Researcher: A small serine on one of the target's helices is ringed by binder residues. The target is an Hpt domain from Lachnospiraceae, and the binder is a nanobody.

Target: MRKFLLKFLDDKSYADLERTLSEGDYKEAFRAAHTLKGVCQNLSLISIYQVSSQLTEELRNEDTAVPGNPNISDYMSKVTAEYHKTIEAIQELE

Starting nanobody: QVQLVESGGGLVQAGDSLRLSCAASGRTSDIFNVAWFRQAPGKEREFVAAISWLGSITYYADSVRGRFTISKDNAKNTVNLRMNSLKSEDTAIYYCAAQTLGGGFIVYYPGNYAYWGQGTQVTVSS

The predicted pose of the binder on its target:
Amino acid sequence: MRKFLLKFLDDKSYADLERTLSEGDYKEAFRAAHTLKGVCQNLSLISIYQVSSQLTEELRNEDTAVPGNPNISDYMSKVTAEYHKTIEAIQELE
Amino acid sequence: QVQLVESGGGLVQAGDSLRLSCAASGRTSDIFNVAWFRQAPGKEREFVAAISWLGSITYYADSVRGRFTISKDNAKNTVNLRMNSLKSEDTAIYYCAAQTLGGGFIVYYPGNYAYWGQGTQVTVSS
Repeated sequence: MRKFLLKFLDDKSYADLERTLSEGDYKEAFRAAHTLKGVCQNLSLISIYQVSSQLTEELRNEDTAVPGNPNISDYMSKVTAEYHKTIEAIQELE
Repeated sequence: QVQLVESGGGLVQAGDSLRLSCAASGRTSDIFNVAWFRQAPGKEREFVAAISWLGSITYYADSVRGRFTISKDNAKNTVNLRMNSLKSEDTAIYYCAAQTLGGGFIVYYPGNYAYWGQGTQVTVSS
């Protein structure tokens, strides 16, 4: 359990999500969000799993994965907050 | 409620290096990306470089890639732009800007930045 949680600190999917949204590459942002969701599900990180799942669904389809969609901004804000909380909590196990 | 203060501008010769700094204060936990933009007389502001507030991801305009380096000093809440191999076309007012999670995310668009510094002049003579 603890060993698997420490591997989350090395996962690149959150950084990929930040980068691809910042670059406007919404297809790659979907793939990064989907990977982050899967990692969080496998590690039973429920809070970040739930918010990353919301973002993943909003990025899935061309109709919603567009610049200026306020849902993407809202969900990404929640993902970022939960990511930082999760990283801090895991670092306290070291 | 983020305040940004630029420093480090000046007059230099082509080929010289210069280091700009942007000190951020206030509610800095809301910042997503910090960027440098520049504006030459009679031109629109253009993107130069940006860094994620966590400091792990950098972005560069093609015109400065390989010459400029953006970095973040977390202890000082300061974003630095080291400009090497300066050219006369780099002459501009350089602005620091901060983007928050409540707005648009695309890093290149000035309209996605809620907070701006007052600017610092960089002049590169031949």

Numbering runs sequentially along each chain, with no antibody scheme. How do the two meet?

Modeller: Every structure and binding outcome here is a prediction, with no measurement behind it. That serine, the target's Ser22, hydrogen-bonds to the binder's Asn33 in CDR1, Tyr59 in CDR2 and the backbone of Val107 in CDR3. The binder's Phe32, Leu101 and Phe105 lie against the surrounding helices.

Researcher: What does P110E do, in CDR3?

Modeller: Predicted binding is essentially unchanged. Neither proline nor glutamate keeps steady contact with the target, so the starting design stays.

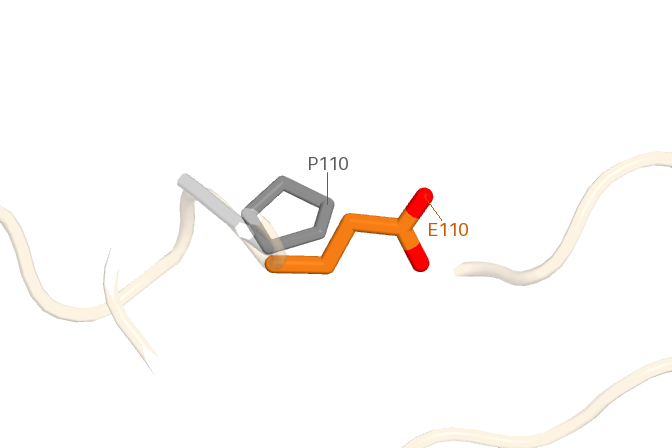
P110E has no target residue near enough to draw; close-ups show old side chains in gray, new ones in orange and target residues in blue. The close-ups each come from a single predicted structure, whose polar contacts are dashed; only those that persist from model to model count as bonds in the text.

Researcher: And Y59I/G103L, in CDR2 and CDR3?

Modeller: The pair is predicted to impair binding severely and is dropped. Tyr59 lies across the target's Arg19, Ser22 and Glu23, and isoleucine cannot supply its hydrogen bond to Ser22. Gly103 bonds through its backbone to the target's Ser73, where leucine may crowd the loop. The design has no reliable placement, and either substitution could be responsible.

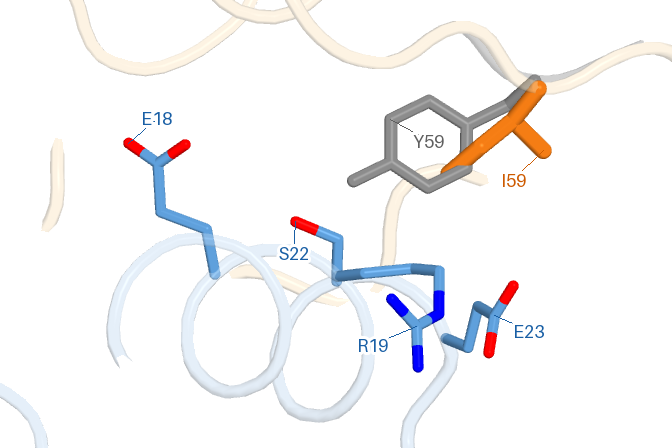
Y59I, overlaid on the earlier pose, with target Glu18, Arg19, Ser22 and Glu23.

Researcher: What about F32M/F105W, in CDR1 and CDR3?

Modeller: They are predicted to impair binding sharply, so neither stays. Phe32 rests on the target's Glu18 and Met76, and Phe105 on its Leu21, Ile72 and Ser73. Flexible methionine loses a flat ring and tryptophan may be too bulky, but without a dependable pose these are guesses.

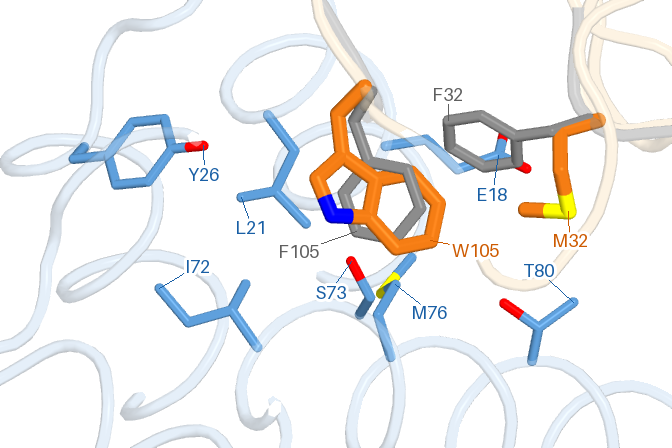
F32M/F105W, overlaid on the earlier pose, with target Glu18, Leu21, Ile72, Ser73 and Met76.

Researcher: How does I106N fare, in CDR3?

Modeller: It is predicted to improve binding, giving the best design so far. Isoleucine leans on the target's Gly24 and Pro67, while asparagine only grazes its Leu21, Ser22 and Glu23. A polar side chain may suit this edge better, though the contacts don't explain the gain.

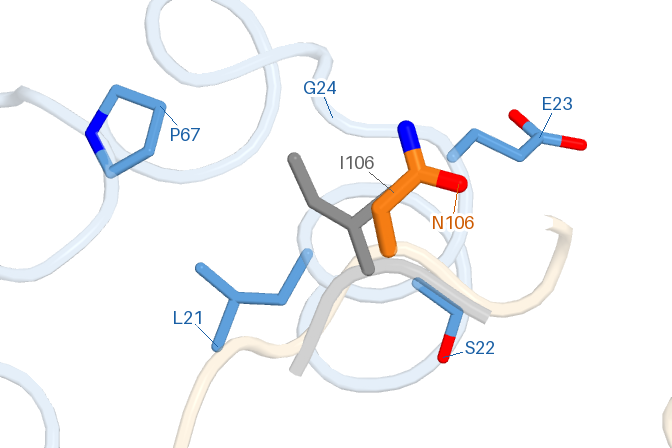
I106N with target Leu21, Ser22, Glu23, Gly24 and Pro67.

Researcher: With Asn106 in place, what about N33V/Y59R?

Modeller: This design is predicted to impair binding greatly and is set aside. Both original side chains hydrogen-bond to the target's Ser22. Valine cannot, and arginine has a different reach and brings positive charge near the target's Arg19. No trustworthy pose emerges, and the two effects cannot be separated.

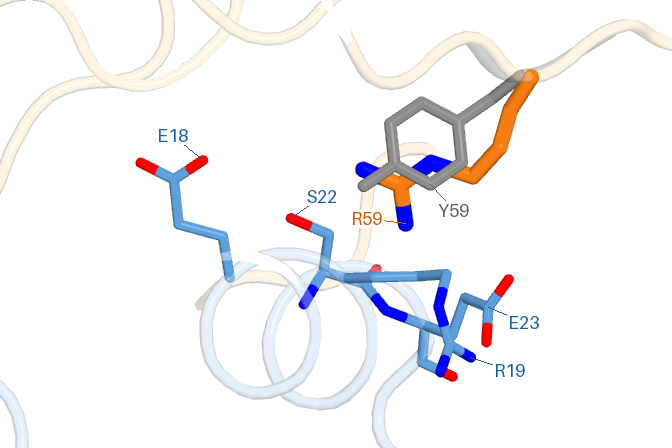
Y59R, overlaid on the earlier pose, with target Glu18, Arg19, Ser22 and Glu23.

Researcher: And S52H/G103F, in CDR2 and CDR3?

Modeller: Again the substitutions are predicted to impair binding heavily, and neither is kept. Ser52 brushes the target's Glu18, and Gly103 has its backbone bond to Ser73. Rings may not fit where such small residues sit, although the design's placement is too uncertain to show a clash.

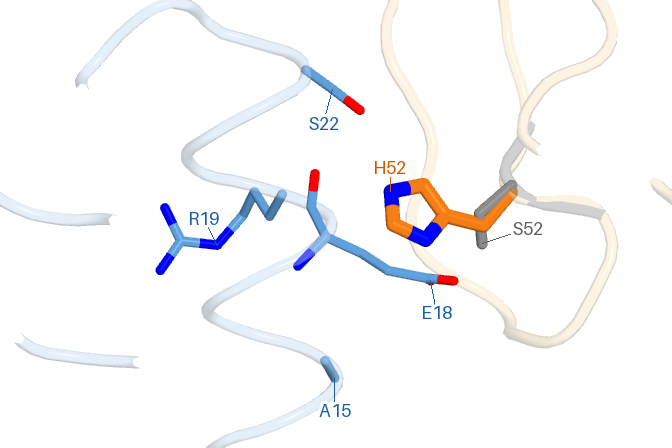
S52H, overlaid on the earlier pose, with target Ala15, Glu18, Arg19 and Ser22.

Researcher: What happens with L101I/G102R, neighbours in CDR3?

Modeller: Together they are predicted to improve binding, and both join the best design so far. Leu101 touches the target's Ser77 and Thr80, whereas Ile101 sits against Ser73, Met76 and Ser77 and makes a backbone hydrogen bond to Ser73. Gly102 only skims Ser73, but Arg102 forms a salt bridge with the target's Asp74. The new polar bonds plausibly outweigh a lost contact between binder Leu54 and target His84, though the credit belongs to the pair.

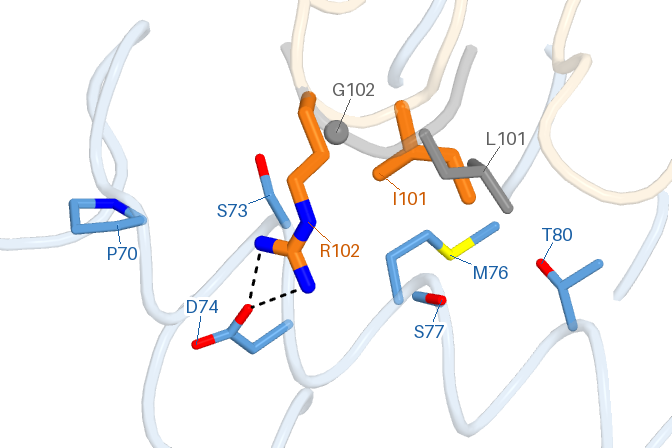
L101I/G102R with target Ser73, Asp74, Met76, Ser77 and Thr80.

Researcher: What does G55K do, in CDR2?

Modeller: It leaves predicted binding about level and is not adopted. Gly55 just reaches the target's Glu18. With lysine, the nanobody takes a different pose, in which that residue hydrogen-bonds to the target's Asn42 and Ser44. Those bonds bring no evident advantage.

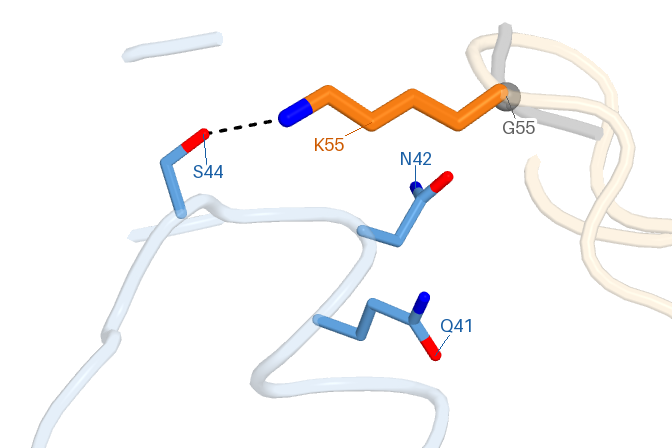
G55K, with the old binder overlaid on the new pose, beside target Gln41, Asn42 and Ser44.

Researcher: And G55K/I101L?

Modeller: There is little predicted change, so Gly55 and Ile101 remain. The pose again differs: Lys55 meets the target's Asn42 and Ser44, and residue 101 leaves Ser73, Met76 and Ser77 for Lys3, Phe4 and Lys7. With the nanobody repositioned, this says little about leucine versus isoleucine at the original site.

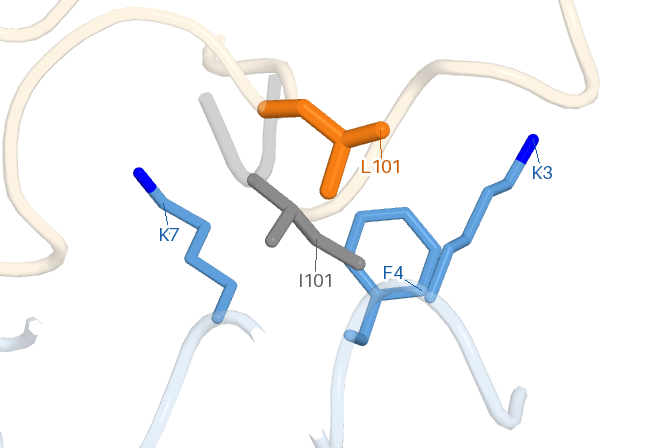
I101L, with the old binder overlaid on the new pose, beside target Lys3, Phe4 and Lys7.

Researcher: How about R102H/V107S, both in CDR3?

Modeller: The combination is predicted to impair binding badly and is discarded. Histidine, shorter and mostly neutral, is a poor replacement in the salt bridge to the target's Asp74. Serine could keep Val107's backbone bond to the target's Ser22, but offers less surface to cover it. No convincing pose remains to show which matters.

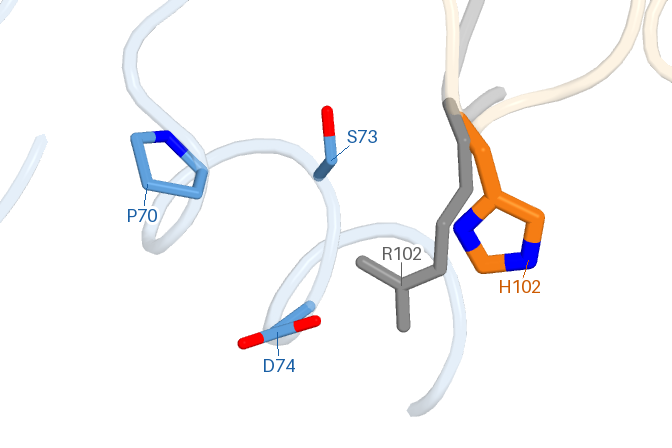
R102H, overlaid on the earlier pose, with target Pro70, Ser73 and Asp74.

Researcher: And F105Q/V107S?

Modeller: This pair too is predicted to impair binding severely, and is not kept. Phe105 now covers the target's Leu21, Ile72, Ser73 and Met76, and Val107 sits on Ser22. Making both polar probably strips away hydrophobic contact, and the nanobody cannot be placed reliably.

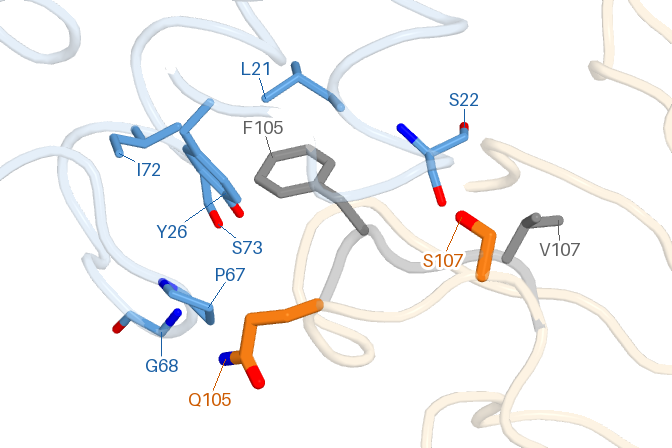
F105Q/V107S, overlaid on the earlier pose, with target Leu21, Ser22, Tyr26, Ile72 and Ser73.

Researcher: What does D30S do, in CDR1?

Modeller: It makes no appreciable difference to predicted binding, so Asp30 stays. Neither side chain touches the target consistently, which may be why the charge matters little.

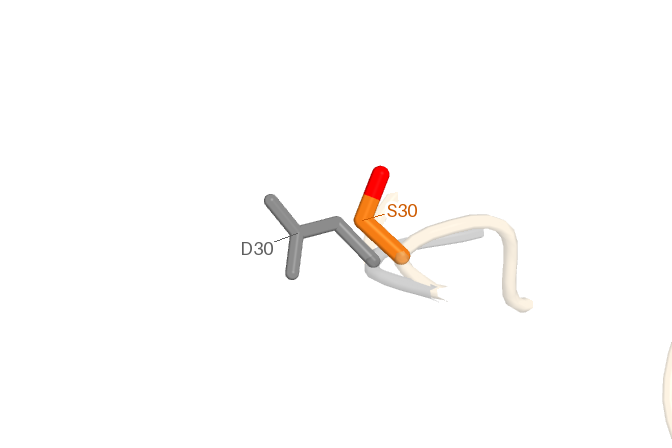
D30S, with no target residue near enough to draw.

Researcher: What about F105S alone?

Modeller: By itself it is predicted to impair binding drastically, so phenylalanine stays. Serine is too small and polar to cover the target's Leu21, Ile72 and Met76, and no dependable pose survives. This isolates position 105. The tryptophan and glutamine designs, though each carries a second substitution, also fit a need for a hydrophobic group of about phenylalanine's size.

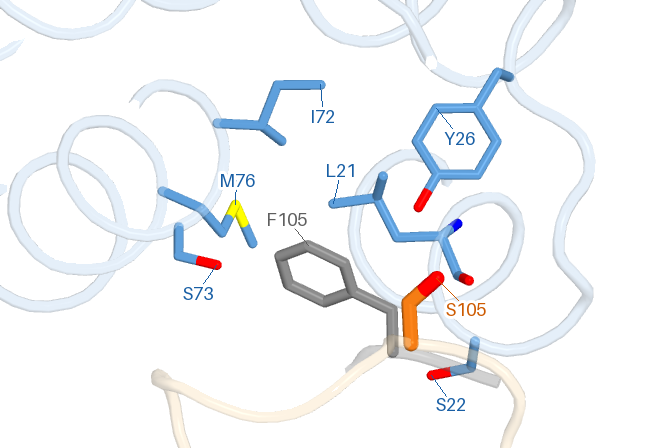
F105S, overlaid on the earlier pose, with target Leu21, Tyr26, Ile72, Ser73 and Met76.

Researcher: And F32D/N106Y, in CDR1 and CDR3?

Modeller: These are predicted to impair binding greatly, and both are dropped. Phe32 lies on the target's Glu18, which would likely repel aspartate. Tyrosine adds bulk where Asn106 lightly skirts the target from Leu21 to Gly24. The pose becomes uncertain, and neither can be blamed alone.

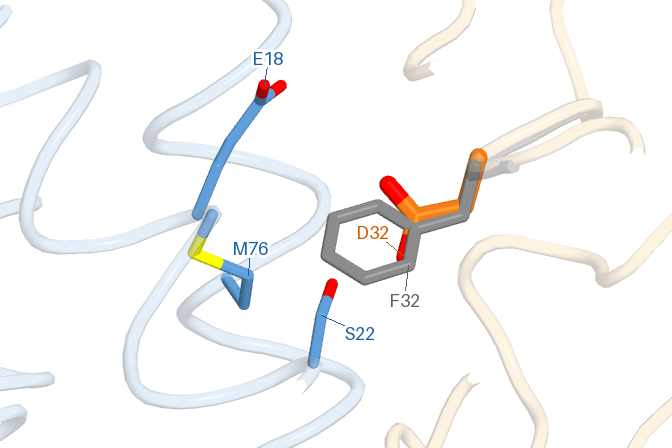
F32D, overlaid on the earlier pose, with target Glu18, Ser22 and Met76.

Researcher: What does G55K/Y109E give, in CDR2 and CDR3?

Modeller: The pair is predicted to improve binding and becomes the best design so far. Where glycine hardly reaches the target's Glu18, Lys55 extends along Tyr14, Ala15, Glu18 and Tyr83, hydrogen-bonding to Tyr83. Its long chain and charged tip suit aromatic rings beside an acid. The binder also gains a hydrogen bond from Ser52 to Glu18, and contacts from Phe32 to Met76 and Leu54 to Tyr14.

Position 109 makes no steady contact before or after. Yet G55K alone gives no gain and a different pose, so Glu109 may help indirectly, in a way the contacts don't reveal.

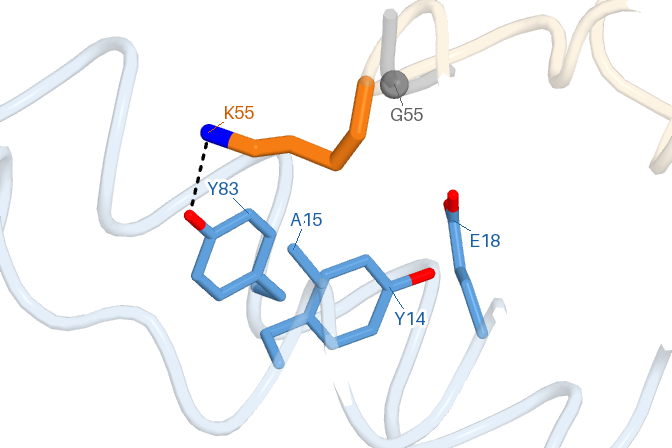
G55K with target Tyr14, Ala15, Glu18 and Tyr83.

Researcher: And S52H/K55N, both in CDR2?

Modeller: They are predicted to impair binding sharply, so Ser52 and Lys55 stay. Histidine may be too large to reproduce serine's bond to the target's Glu18, and asparagine lacks the charge and length lysine brings to the Tyr83 patch. With no reliable pose, either explanation is possible.

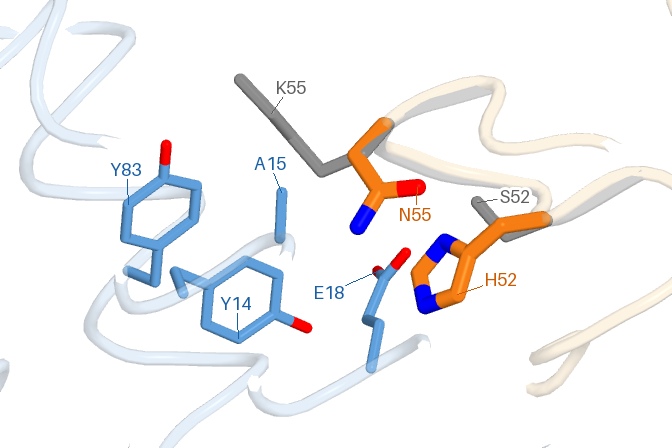
S52H/K55N, overlaid on the earlier pose, with target Tyr14, Ala15, Glu18 and Tyr83.

Researcher: Which design is best overall?

Modeller: The one carrying G55K/L101I/G102R/I106N/Y109E. It is predicted to improve binding greatly over the start, and its interface is modelled with confidence.

Final nanobody: QVQLVESGGGLVQAGDSLRLSCAASGRTSDIFNVAWFRQAPGKEREFVAAISWLKSITYYADSVRGRFTISKDNAKNTVNLRMNSLKSEDTAIYYCAAQTIRGGFNVYEPGNYAYWGQGTQVTVSS

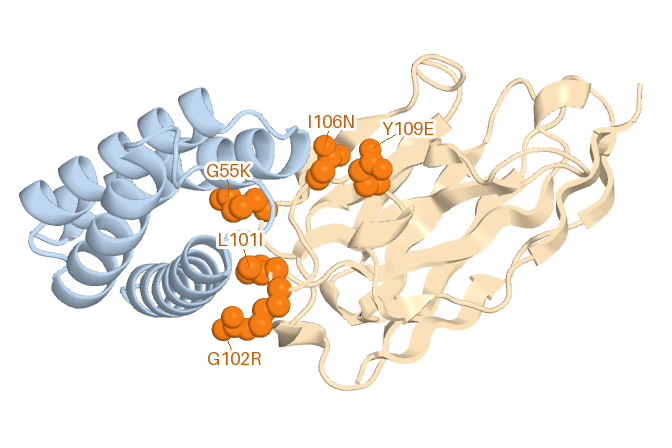
The final complex, with the target pale blue, the binder pale orange and side chains that differ from the start as orange spheres.

Researcher: What does this target want from a binder?

Modeller: The predictions favor surrounding the target's Ser22 with hydrogen bonds from Asn33, Tyr59 and the Val107 backbone. They favor hydrophobic cover nearby: Phe105 on the target's Leu21, Ile72 and Met76, Phe32 on Glu18 and Met76, and Ile101 along the helix from Ser73 to Thr80. Long, positive side chains suit the flanks, with Arg102 at the target's Asp74, and Lys55, accompanied by Glu109, at its Glu18 and Tyr83. Small residues are favored at binder positions 52 and 103, and a modest polar one at 106.

The clearest thing to avoid is a small polar replacement for Phe105. Paired substitutions also argue, less directly, against removing the Ser22 partners, adding bulk at 52 or 103, or placing an acid beside the target's Glu18.